Student: How does a small binder hold a site that combines a strand's backbone, which needs hydrogen-bond partners, with a helix bearing both greasy and charged side chains? The target is a phage-related protein from Leifsonia, and the design is a 63-residue minibinder.

Target: MRTDAVFTASILIPLARDPLSLNLRLHWRTVAKHTKIWREFAATQAARFPHLGCCTVTLTWHVLDRRRRDADNLFRLCKALCDGLVDAGVTLDDTPHLMDKHCRILVEDRRLHPSAWMTLTIEQVPA

Starting binder: MSLYDYMPLLPYRIRKLKIGDNEVVALSIIDDPNDPEPKIYAMYVDKKTGKLKTKEISKEELQ

Folding the sequences together gives this model.
């Protein structure tokens, strides 16, 4: 056991765009479909995670240009992913003191990357 | 440690990875302090069952 280390995980999500973005006007069936897909995706990835007690979860959208984007629009996808983490038993619930959720946008060098993508990072918070 | 550190050229390389005949749809890195080093998992859709599955892979398999 490495003393002083905490559990971390990084999940590469091959999404160039957010299918649940809050700036989209989506039919409720489409919202339900994508919510189920991404919740199950996160639960499957997290099936191998231990129970963390408390954690910080960050959804990062890696974009290739500086167009104006609102990171708040990522919260529906972030919520679906975090519900999957709870389904897998990573934390007991998604309340703020158990799971601190963040959405951010990071501009990447388009000369190095042919497309945008997303990552979900999870870091245990010691009690 | 993040997936970016292992795959700076990123998601198009993940699309070239296969587990048998199944295309990989995601990667994760899990850094559990109870283990001596981080582990890498590939997620795929199993064509026989239609279910999401994961398999541990090595760094060499990402190259």

Tutor: Every structure and outcome here is computed, by comparing predicted interfaces, rather than measured. The binder's first strand pairs with the backbone of target T8, S10 and L12, while its second and third strands face the target helix. Each variant is compared with its parent, the best design so far.

Student: Binder M43, on the second strand, rests against target F41, T44 and Q45. What happens to binding with M43Y?

Tutor: It is predicted to weaken, so methionine stays. Tyrosine keeps target T44 and Q45 but loses F41, and binder T54 loses a backbone hydrogen bond to target R48. A flexible chain probably fits here better than a rigid ring.

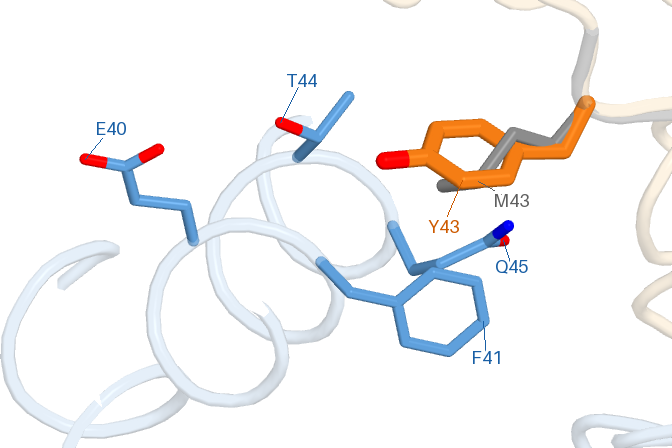
M43Y, with the old side chain gray, the new one orange, and target E40, F41, T44 and Q45 blue. The close-ups each come from a single predicted structure, whose polar contacts are dashed; the text follows the consensus of the predictions, so the two can differ.

Student: L10, in the binder's helix, touches target H113. Is binding preserved, improved or reduced following L10R?

Tutor: Preserved, by prediction, and the parent stands. Arginine only grazes target L12, L112 and H113, suggesting that the leucine contact contributes little.

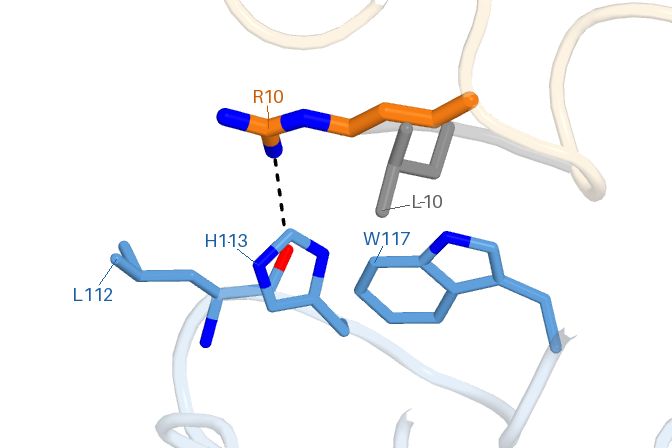
L10R beside target L112, H113 and W117.

Student: Binder L52, on the third strand, contacts target T44. Should I prioritize L52F?

Tutor: Yes, predicted binding rises, and this becomes the parent. Phenylalanine spans target I37, E40, F41 and T44, and binder I14 gains target P14. The broad ring likely buries helix surface that leucine leaves exposed.

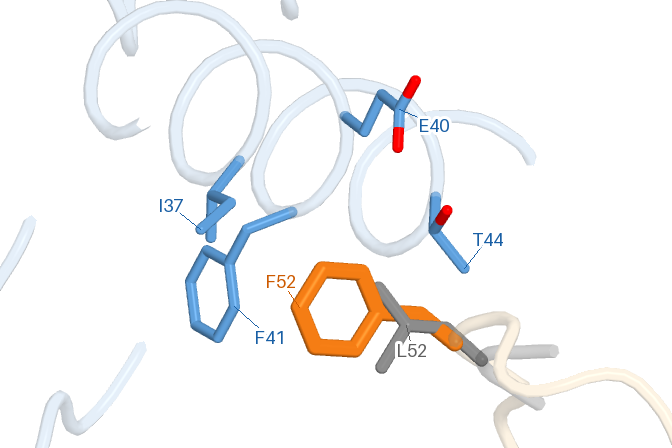
L52F beside target I37, E40, F41 and T44.

Student: Binder L3 touches target L12, binder D31 forms a salt bridge with target R2, and binder F52 covers that helix patch. Is L3H with D31E and F52W an upgrade or a downgrade?

Tutor: A large predicted downgrade, so it is dropped. Histidine finds no steady partner, and glutamate keeps its backbone bond to target T8 but loses the salt bridge. Tryptophan reaches the same residues as phenylalanine, while binder I14 loses target L12 and P14. The longer acid may misplace its charge, though no single mutation can be blamed.

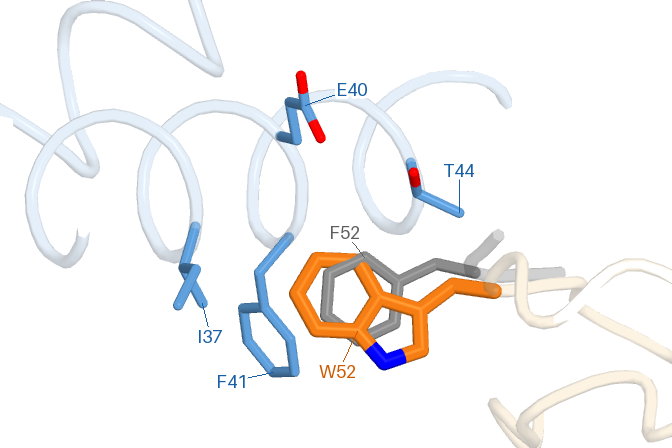
F52W beside target I37, E40, F41 and T44.

Student: First-strand S28 touches target I11 and hydrogen-bonds to target Q45. Is S28I neutral when combined with L3E and F52H?

Tutor: No, it is predicted to be detrimental, and the parent stays. Isoleucine meets target Q45 and F49 without the hydrogen bond, and glutamate pairs with target R104, but histidine retains only target T44. Lost helix coverage may outweigh the gains.

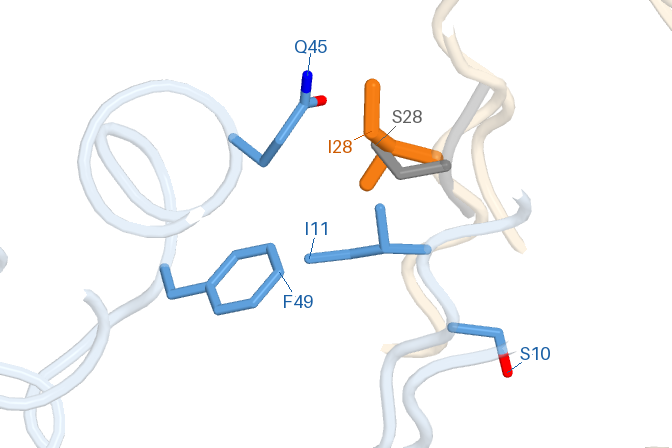
S28I beside target S10, I11, Q45 and F49.

Student: In the binder's loops, L9 skims target L112 and P114, while D32 touches target F7 and makes a backbone hydrogen bond to target R2. What happens with L9Q, S28A and D32N?

Tutor: Modelled binding improves, and all three carry forward. Glutamine has no steady contact, asparagine keeps aspartate's partners, and alanine keeps target I11 without bonding to Q45. A small nonpolar residue may suit position 28, but the contacts don't explain the gain or assign credit.

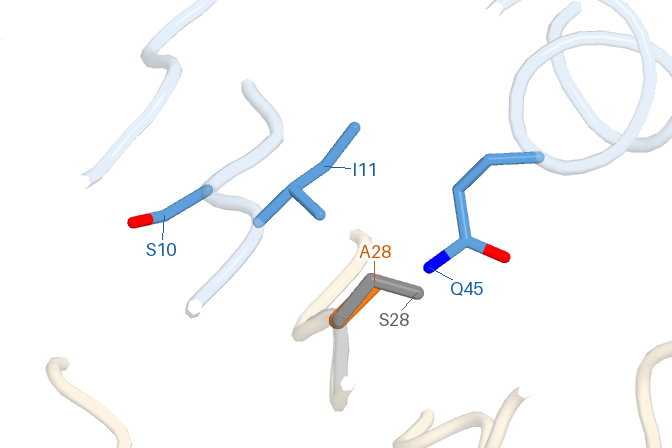
S28A beside target S10, I11 and Q45.

Student: Binder I30 lies against target F7 and F49, and binder D35 has a backbone hydrogen bond to target R2. Is binding preserved, improved or reduced by I30L and D35E, with F52A at the helix patch?

Tutor: Reduced, as computed, so none is kept. Leucine adds target A9 and R48, but glutamate lets go of target R2 and alanine hardly reaches target T44. Removing the ring is a plausible cost.

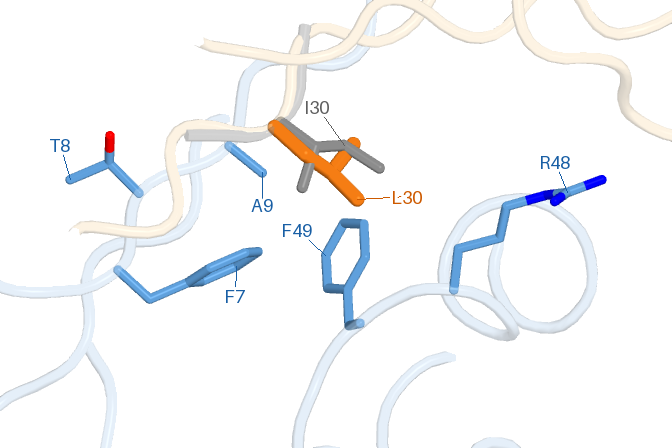
I30L beside target F7, T8, A9, R48 and F49.

Student: M7, in a binder loop, has no steady target contact. Should I prioritize M7A?

Tutor: There's no particular reason to; expected binding is about unchanged, and the parent stays. Alanine finds no partner either, which probably explains it.

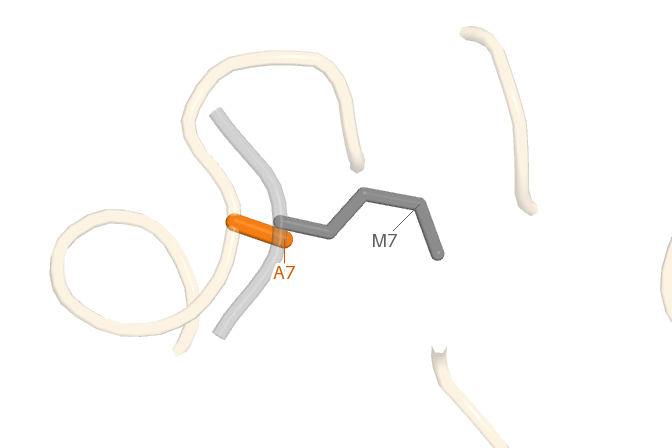
M7A, with no target residue close enough to draw.

Student: Binder Y41, on the second strand, leans on target R48. Is Y41F an upgrade or a downgrade?

Tutor: Neither; it's a predicted sideways move, and tyrosine stays. Phenylalanine makes the same contact, so the hydroxyl seems dispensable.

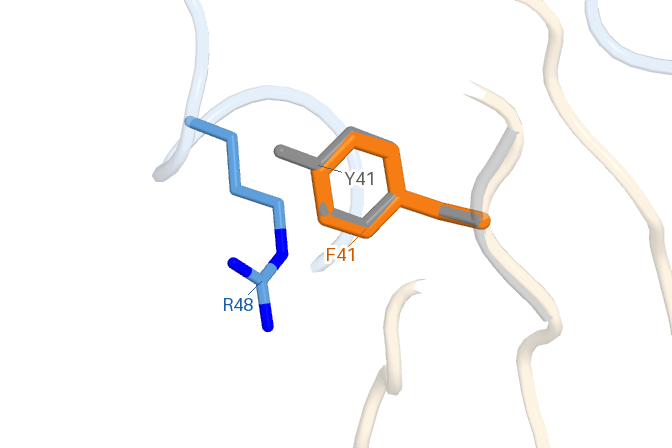
Binder Y41F beside target R48.

Student: Y4, in a binder loop, now touches and hydrogen-bonds to target W117. Is Y4E neutral?

Tutor: Yes, by prediction, and it isn't adopted. Glutamate keeps both interactions, and binder P8 gains a backbone hydrogen bond to target H113. A ring appears unnecessary here.

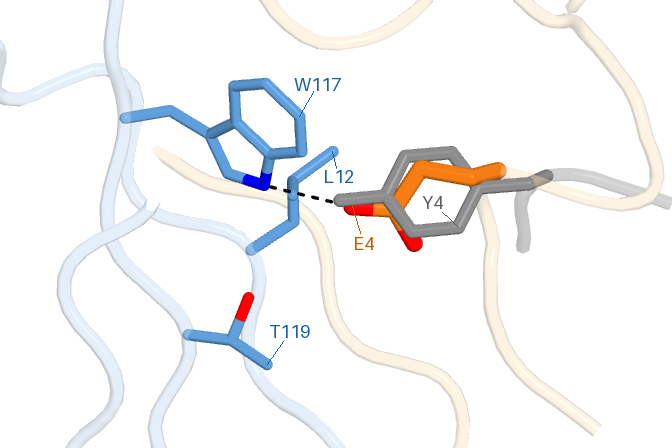
Y4E beside target L12, W117 and T119.

Student: Binder P11 sits against target L12 and W117, binder L27 pairs backbones with target L12, and binder K55 brushes target R48. What happens with P11R, L27M and K55E?

Tutor: Predicted binding weakens, so the parent stands. Arginine keeps proline's partners and bonds to target S115, and the other two keep their contacts. However, binder Y4 loses target W117, and binder L10 loses target L12 as binder M7 gains it. Replacing the rigid proline may shift the binder's helix.

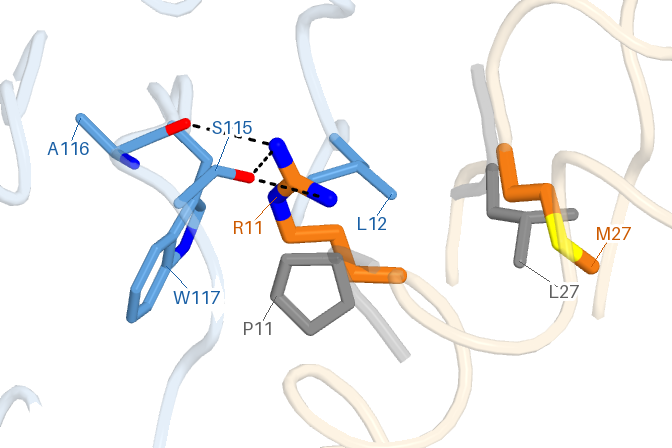
P11R and L27M beside target L12, S115, A116 and W117.

Student: Binder A26 touches target F41, and binder T54 touches target Q45 and hydrogen-bonds to target R48. Is binding preserved, improved or reduced by A26G and T54S, with F52L at the helix patch?

Tutor: Reduced, in the prediction, and the variant is set aside. Glycine scarcely reaches target F41, leucine misses target I37 and F41, and serine keeps target R48 but loses Q45. Each removes carbon, probably thinning the packing on the helix.

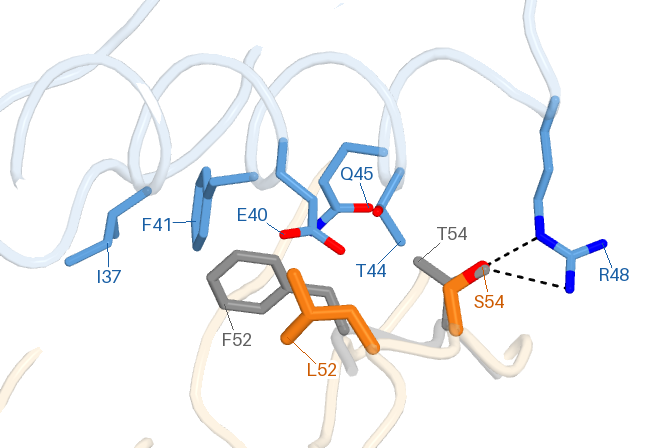
F52L and T54S beside target I37, E40, F41, T44, Q45 and R48.

Student: Should I prioritize L27A alone, where the binder's backbone pairs with target L12?

Tutor: Not especially; computed binding is much the same, and leucine stays. The pairing survives, though binder Y4 loses its hydrogen bond to target W117. This position seems to work mainly through its backbone.

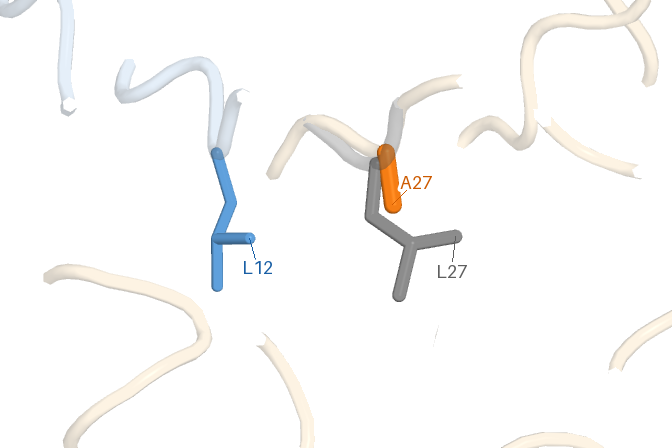
L27A beside target L12.

Student: Take binder P11, against target L12 and W117, along with that strand position and the ring on the helix patch. Is P11K with L27Y and F52M an upgrade or a downgrade?

Tutor: A large downgrade in predicted binding, so it is discarded. Lysine trades proline's partners for target H113, tyrosine adds packing on target L12, and methionine misses target I37. Binder Y4, I14 and I29 also lose contacts. Loosening two regions together may explain the size of the drop.

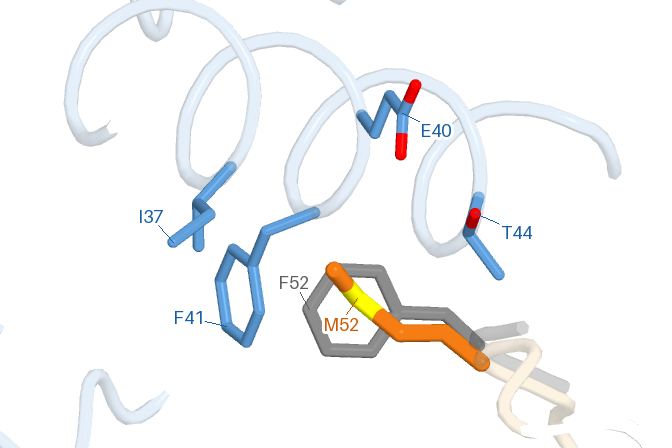
F52M beside target I37, E40, F41 and T44.

Student: I14, in the binder's helix, touches target P14. Is I14V neutral?

Tutor: No, it is modelled as detrimental, and isoleucine stays. Valine has no steady contact, binder Y4 loses target W117, and binder L10 loses target L12. Isoleucine's extra carbon apparently helps seat this whole region.

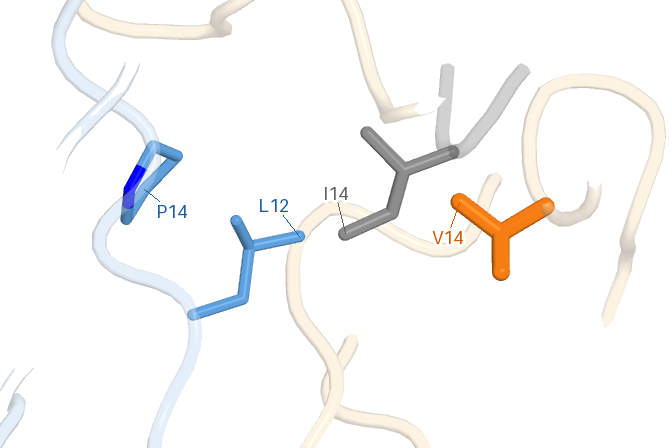
Binder I14V beside target L12 and P14.

Student: Y12, in the same helix, rests on target P114. What happens with Y12E?

Tutor: Very little, by prediction, so the parent stands. Glutamate keeps target P114 and adds packing and a hydrogen bond with target H113. Binder I14 gains target L12, while binder I29 stops packing against target S10. These changes may roughly cancel.

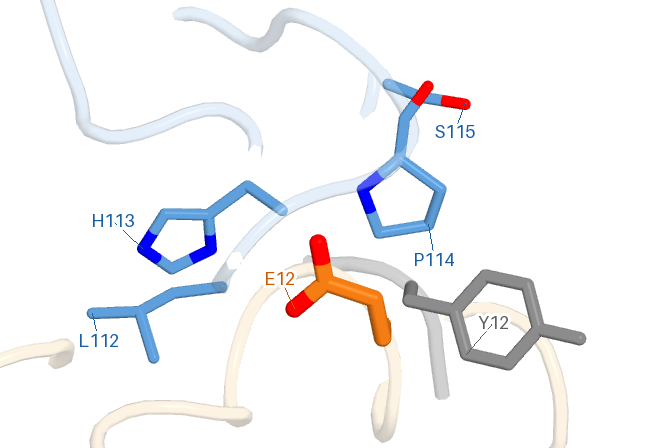
Y12E beside target L112, H113, P114 and S115.

Student: Binder I29 pairs with and lies against target S10, binder E37 has no steady partner, and binder F52 covers the helix patch. Is binding preserved, improved or reduced following I29M, E37T and F52H?

Tutor: Greatly reduced, as predicted, and none is kept. Methionine retains only the backbone bond, threonine finds no partner, and histidine just grazes target T44. Binder L10 also loses target L12. The smaller, more polar ring probably suits the patch poorly, though its effect isn't isolated.

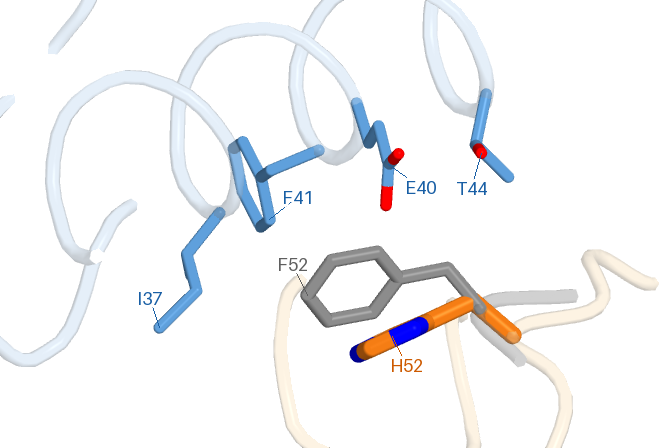
F52H beside target I37, E40, F41 and T44.

Student: Which design comes out best?

Tutor: The one carrying L9Q, S28A, D32N and L52F. Its interface is modelled with confidence, and it is predicted to bind far better than the start.

Final binder: MSLYDYMPQLPYRIRKLKIGDNEVVALAIIDNPNDPEPKIYAMYVDKKTGKFKTKEISKEELQ

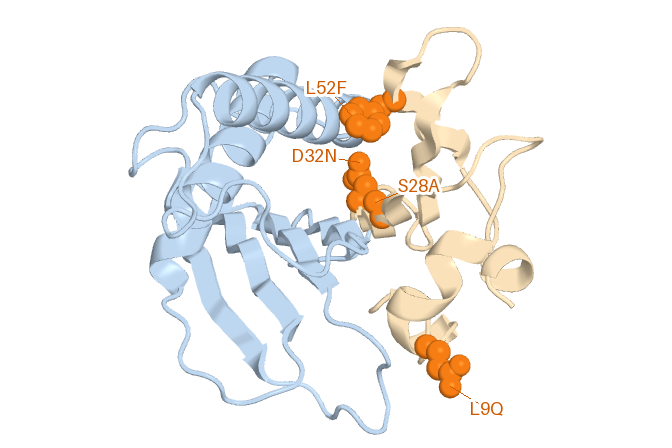
The final complex, with the target pale blue, the binder pale orange, and side chains that differ from the start as orange spheres.

Student: What does this target want from a binder?

Tutor: The predictions favor a strand whose positions 27, 29 and 31 pair with the target's backbone, with binder I30 against target F7 and F49 and binder D31 reaching target R2. Over the target helix, they favor phenylalanine at 52, the only gain traced to a single mutation, and methionine over tyrosine at 43. Near target P14, isoleucine beats valine at binder position 14.

Support for binder P11, A26, A28, I30, D31 and T54 is less certain, because it comes from combined mutations. Positions 4, 7, 10, 12, 27 and 41 each tolerate the substitution tried alone. The predictions argue against shortening binder I14 or putting tyrosine at 43, and every variant that replaces F52, always alongside other mutations, fares worse.